# Designing a minibinder for a DinB-like protein from Gimesia

The target, a DinB-like domain-containing protein from Gimesia, presents helices and loops where greasy side chains lie among charged and polar ones. A binder must cover the greasy patches without burying polar groups unpaired. All structures and binding effects described here are computed, and none has been measured.

Target sequence: MRSQSKWASEKLKLLESSRERLARVINRLGTEGFDRRIRDGWTVKEMLAHLAFWEETSLPVIQGMFRGGPEIPVEEWYGGTDLEIAPDAPWPDADTHNEREARWARSHTHTEVLDRLQNARQLLMNVTASVTDEEGDGQIGQHLTEMFHHTDSHLAELESIAVS

Starting 90-residue binder: MEYPGINLTIESFNKYKKRIAEQEEYYPRRSFYLAFGIWNLARYYAEEYGDEEAKEVKRLAEEVLYYLLEKYGKKYEDFKKVIEYVERNR

Each step mutates the incumbent, the best design so far, and is compared with it. Mutations come in groups, so explanations are inferences. Positions in headings belong to the binder.

## Step 1: I to M at position 6, Y to F at 27, F to V at 36, Y to E at 45

The binder's I6 touches target L12, M125 and N126, while its Y27 meets D82 and R100, F36 meets W77, and Y45 hydrogen-bonds to the backbone of N126. How does the variant fare?

Prediction: It scores far below the incumbent, in a shifted pose. Binder F27 finds target L83, H97 and R100, but V36 leaves W77 and E45 only grazes N126. Losing both rings probably costs packing.

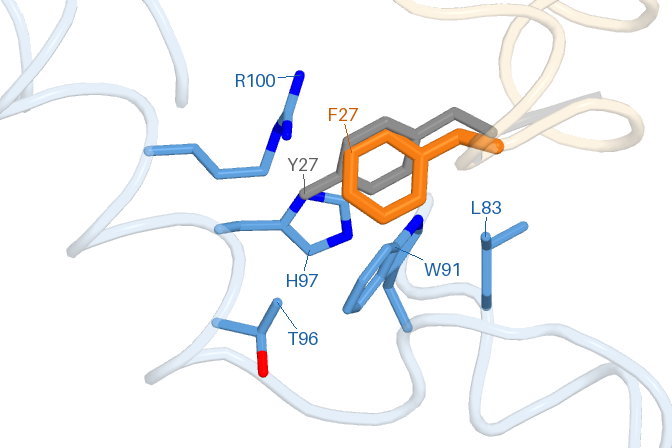
Y to F at position 27 near target L83, H97 and R100, with the old binder overlaid on the new pose, the old side chain gray, the new orange and target residues blue. Throughout, dashed lines are the polar contacts of just the one model drawn; the text goes by what most predictions agree on, which may be fewer bonds.

## Step 2: I to L at position 6, R to F at 29, N to A at 40

Binder R29 forms a salt bridge with target E76 and hydrogen bonds with T81 and D82. Binder N40 bonds to the target's Q63 backbone, and I6 lies against L12, M125 and N126. What do hydrophobic replacements do?

Prediction: A weaker binder is expected. Its F29 rests on target E76, G79 and G80, A40 on Q63, and L6 on N126. Packing apparently fails to repay the lost polar bonds.

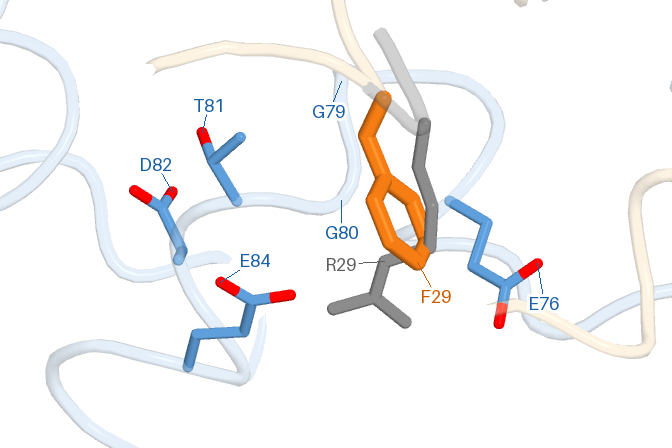
R to F at position 29, near target E76, G79 and G80.

## Step 3: S to T at position 12, K to L at 15, R to Y at 29, E to D at 48

Binder S12 hydrogen-bonds to target N119, and binder K15, R29 and E48 pair with target D115, E76 and R2. What follows?

Prediction: The design falls far below the incumbent. Binder D48 keeps its salt bridge and L15 touches target N119, but T12 and Y29 make only glancing contact. The lost polar pairings may add up.

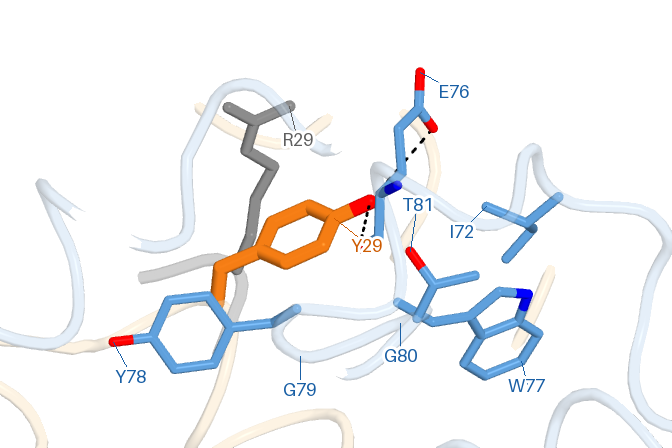
R to Y at position 29, near target I72 and E76.

## Step 4: I to R at position 6, G to I at 37, N to L at 40, Y to D at 45

Binder G37 skims target L59, P60 and Q63. Binder I6 and Y45 meet target N126, and N40 bonds to Q63. Does binding improve?

Prediction: This is expected to be a much weaker binder. Its I37 reaches target L59, L123 and V127, but the pose moves and R6, L40 and D45 lose steady contact. Bulk in place of glycine may push the helix aside.

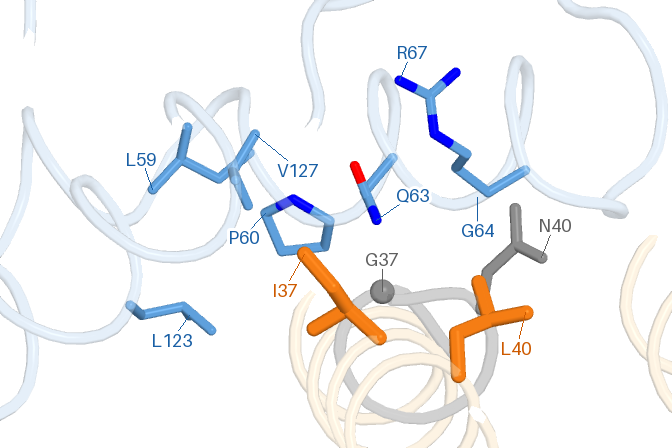
G to I at position 37 and N to L at 40, near target L59, Q63 and L123.

## Step 5: L to H at position 8, F to L at 36, E to A at 48, D to A at 78

Binder L8 brushes target L123 and N126, F36 touches W77, and E48 pairs with R2. Binder D78 meets target I72, near the like-charged E76. Where does the variant land?

Prediction: It scores far lower. Binder L36 and A78 keep their partners and H8 grazes target N126, while A48 loses the salt bridge. Binder I38 and L41 also lose packing, but the contacts hardly explain so large a drop.

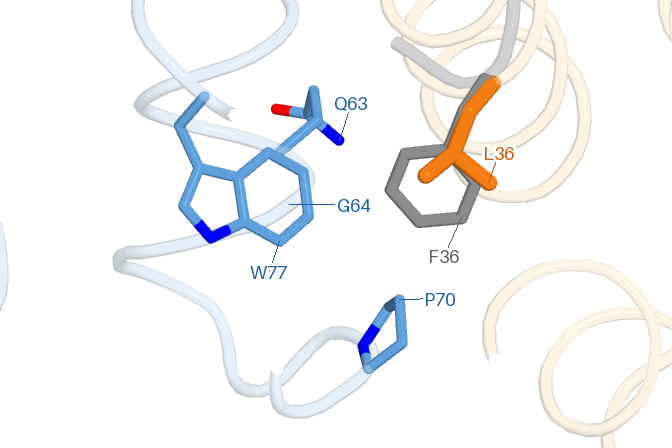
F to L at position 36, near target W77.

## Step 6: E to I at position 2, R to W at 30, K to T at 81

Binder R30 touches target F53, pairs with E56 and hydrogen-bonds to T57. Binder E2 grazes target R2, and K81 meets I72. What happens?

Prediction: The variant scores below the incumbent. Binder W30 covers target F53, T57 and P60, T81 meets P70, and I2 has no steady partner. The large indole may disturb its neighbours, since binder F36 leaves target W77.

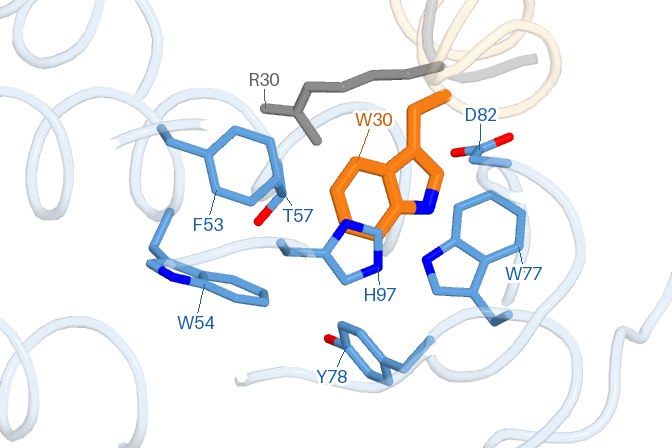
R to W at position 30, near target F53 and T57.

## Step 7: Y to F at position 3, Y to E at 26, L to F at 34

Binder Y3 has no steady contact, Y26 grazes target D82 and R100, and L34 skims E56, L59 and P60. How do the replacements compare?

Prediction: A stronger binder is expected, and it becomes the incumbent with all three mutations. Its F3 lies on target L12 and K13, E26 pairs with R100, and F34 covers L59 and L123. Each suits its surroundings chemically, though none can be credited alone. Binder R30 switches partners from target E56 to E101.

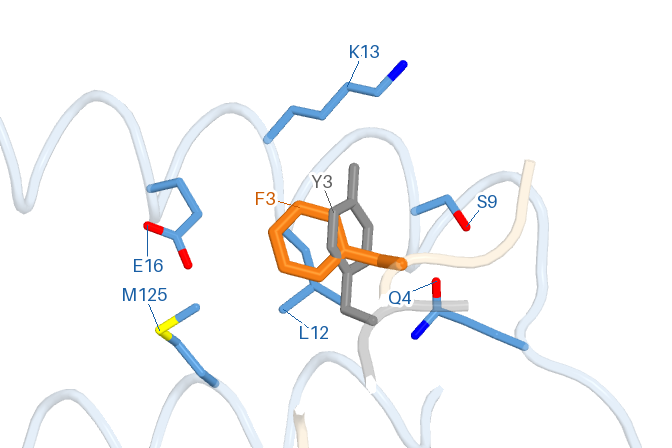
Y to F at position 3 near target L12 and K13, with the old binder overlaid on the new pose.

## Step 8: G to M at position 50, K to Y at 81, Y to N at 85

Binder Y85 lies along target G68, G69 and P70. Binder K81 brushes P70 through I72 of that loop, and G50 grazes target M1. What is the effect?

Prediction: The design scores lower. Binder Y81 meets target P70, N85 bonds to the G68 backbone, and M50 finds no steady partner. A flat ring at 85 probably covers this loop better.

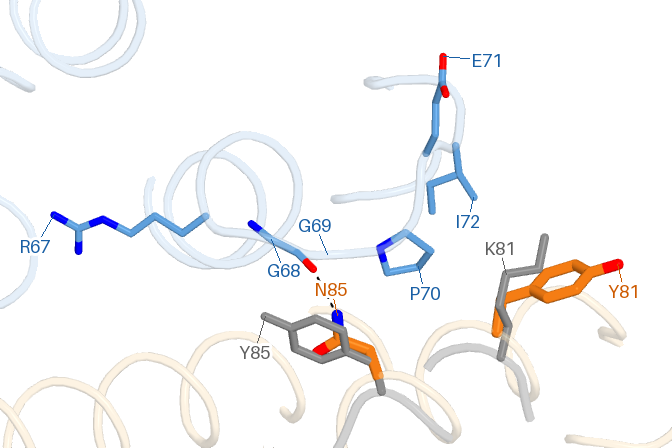
Y to N at position 85 and K to Y at 81, near target G68 and P70.

## Step 9: E to K at position 26, F to Y at 34, F to M at 36, Y to R at 85

Binder E26 pairs with target R100, F34 covers L59 and L123, F36 meets W77, and Y85 lines G68 through P70. Stronger or weaker?

Prediction: A far weaker binder is expected. Its M36 keeps target W77 and R85 bonds to the R67 backbone, but K26 loses the salt bridge and Y34 moves to E56 and P60. Charge reversal and lost leucine packing are plausible causes.

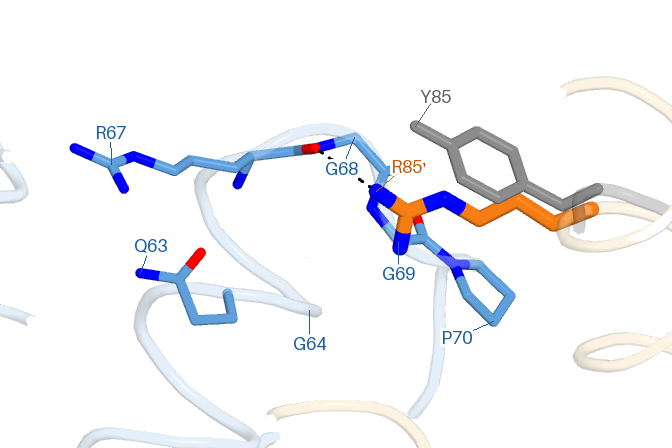
Y to R at position 85, near target R67 and G68.

## Step 10: M to Q at position 1, E to Y at 26, F to Y at 34

Binder M1 has no steady partner, E26 pairs with target R100, and F34 touches L59 and L123. How does this combination do?

Prediction: It scores below the incumbent. Binder Q1 stays free, Y26 rests on target R100, and Y34 keeps both leucines while adding E56. The missing salt bridge or a hydroxyl beside greasy residues could be responsible.

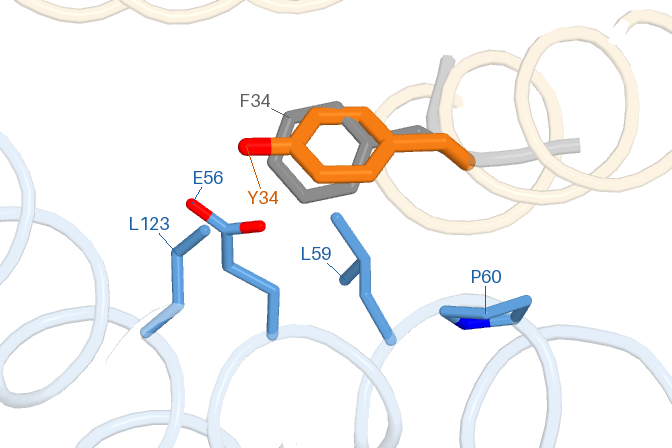
F to Y at position 34, near target E56, L59 and L123.

## Step 11: F to Y at position 34, L to W at 41, Y to F at 45, D to P at 78

Binder L41 sits among target L59, Q63, N126 and V127. Binder F34 covers target L59 and L123, Y45 bonds to N126, and D78 touches I72. What results?

Prediction: The score drops far below the incumbent's, and the pose shifts. Binder W41 adds target F66 and S130, but Y34 leaves the leucines, and F45 and P78 lose contact. Tryptophan may be too bulky, and phenylalanine lacks the bonding hydroxyl.

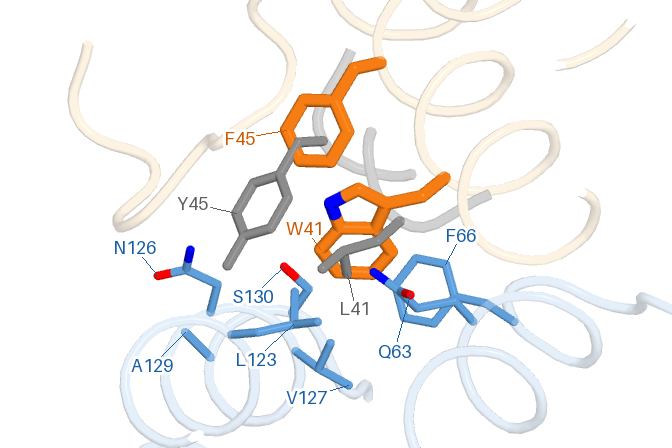
L to W at position 41 and Y to F at 45, near target Q63, F66 and N126.

## Step 12: I to V at position 6, E to Y at 26, R to Y at 30, F to L at 34

Binder I6 now touches target A129, E26 pairs with R100, R30 meets F53 and E101, and F34 covers L59 and L123. Is the exchange favorable?

Prediction: Weaker binding is expected. In a shifted pose, binder Y30 touches target F53, P60 and I85 and bonds to E56, while V6 meets M125. Binder Y26 loses contact and L34 keeps only target L59, perhaps outweighing any gain.

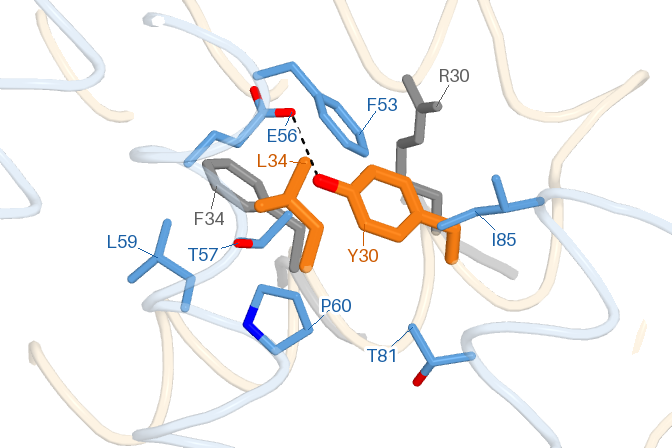
R to Y at position 30 and F to L at 34, near target F53, E56, L59 and P60.

## Step 13: Y to S at position 27, E to L at 48, D to N at 78

Binder Y27 touches target D82, E48 pairs with R2, and D78 meets I72 near the acidic E76. What changes?

Prediction: The score is about level, and the incumbent stays. Binder S27 and L48 make little or no contact, while N78 keeps target I72 without the charge clash. Either the effects cancel or these contacts matter little.

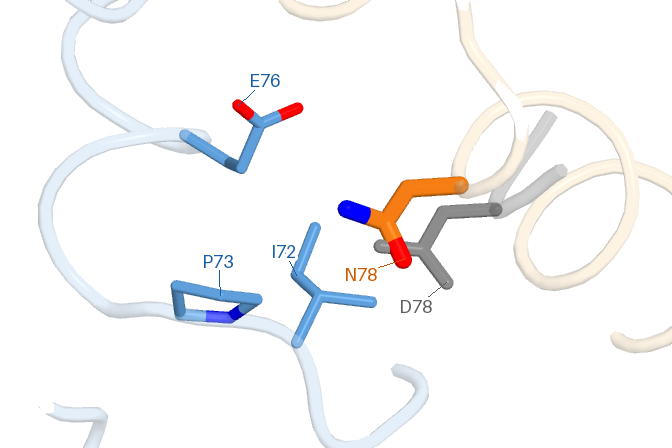
D to N at position 78, near target I72 and E76.

## Step 14: E to Q at position 26, Y to R at 33, I to Y at 38, E to D at 48

Binder Y33 touches target I72, E76 and W77, and I38 grazes L59. Binder E26 and E48 pair with target R100 and R2. Which way does the balance tip?

Prediction: The variant roughly ties and is not kept. Binder Q26 loses its partner, R33 retains only target W77, and D48 still pairs with R2. New packing of binder Y38 on target L59 and L123 may compensate.

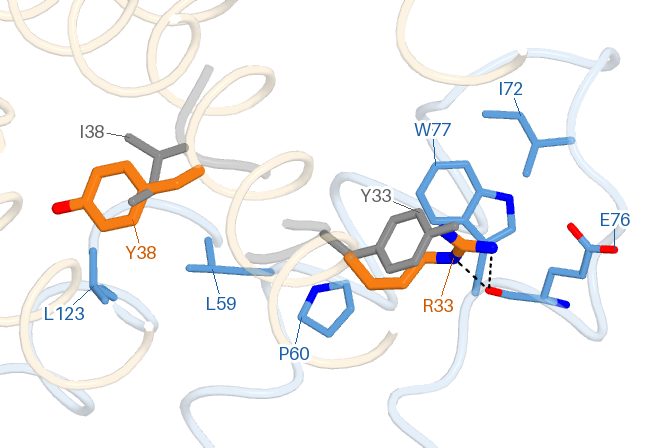
Y to R at position 33 and I to Y at 38, near target W77, L59 and L123.

## Step 15: K to A at position 15, R to H at 30, N to K at 40

Binder K15 touches target N119, R30 meets F53 and E101, and N40 bonds to the Q63 backbone. How does the design respond?

Prediction: It is expected to be a weaker binder. Its K40 adds a bond to target G68, but A15 only brushes N119, and H30 leaves F53 for G80 and T81. Uncovering F53 and N119 is a likely cost.

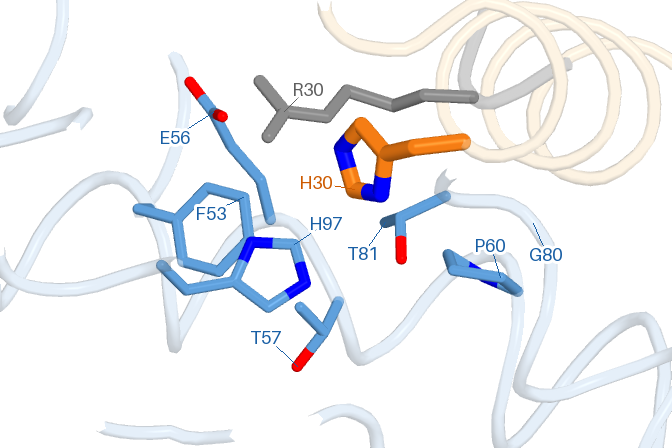
R to H at position 30, near target F53, G80 and T81.

## Step 16: M to L at position 1, S to L at 12, K to Y at 15, R to Y at 30

Binder M1 and S12 lack steady contacts, K15 touches target N119, and R30 meets F53 and E101 near the like-charged R116. What is the outcome?

Prediction: The variant scores above the incumbent, and all four mutations are kept. The pose shifts: binder L12 covers target N119, Q122 and L123, Y15 meets R116 and N119, and Y30 touches F53, P60 and P92. Binder L1 stays free. Broader packing probably helps, though Y30 also appears in the weaker design of step 12, so context seems to matter.

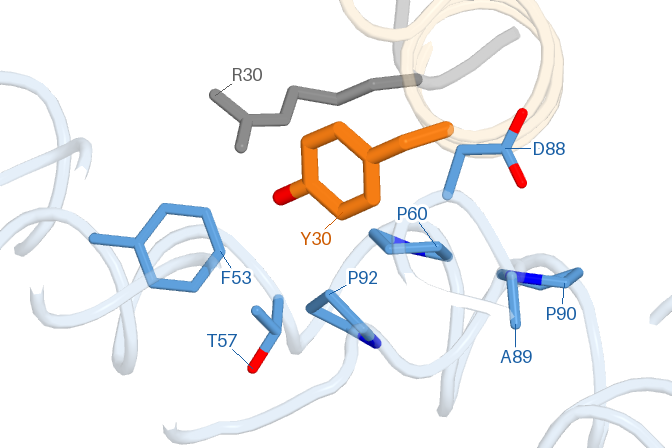
R to Y at position 30, near target F53, P60 and P92.

## The resulting design

The best design combines steps 7 and 16. It scores far above the start, and its interface is predicted with confidence.

Final sequence: LEFPGINLTIELFNYYKKRIAEQEEEYPRYSFYFAFGIWNLARYYAEEYGDEEAKEVKRLAEEVLYYLLEKYGKKYEDFKKVIEYVERNR

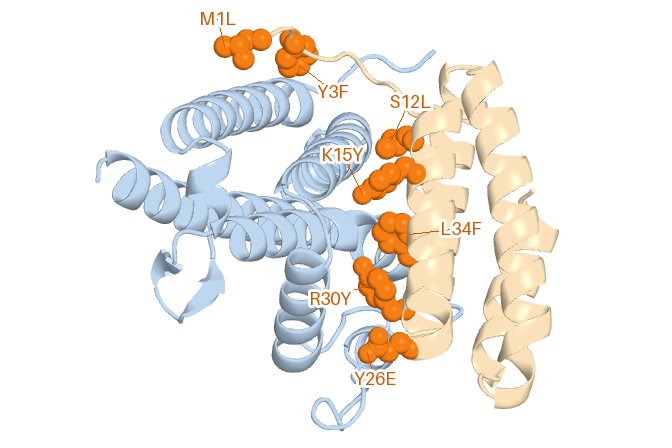
The final complex, with the target pale blue, the binder pale orange and side chains that differ from the start as orange spheres.

## What this target wants

The predictions favor hydrophobic and aromatic coverage of the target's helices. Binder L12, Y15 and Y16 cover the stretch from target R116 to L123, with Y16 also bonding to E56. Binder Y30 covers target F53 and P60, F34 meets L59, and L41 fits against Q63, N126 and V127. Rings at binder 33, 36 and 85 cover target W77 and the region from G64 to I72.

Among polar contacts, the predictions favor binder Y45 and N40, which bond to target backbone, and an acid at 26, which finally pairs with target R103. The acid at 48 appears more negotiable.

Mutations to avoid, all judged within groups, include lysine at binder position 26, tyrosine at 34, added bulk at 37 or 41, and replacement of the rings at 36, 45 or 85.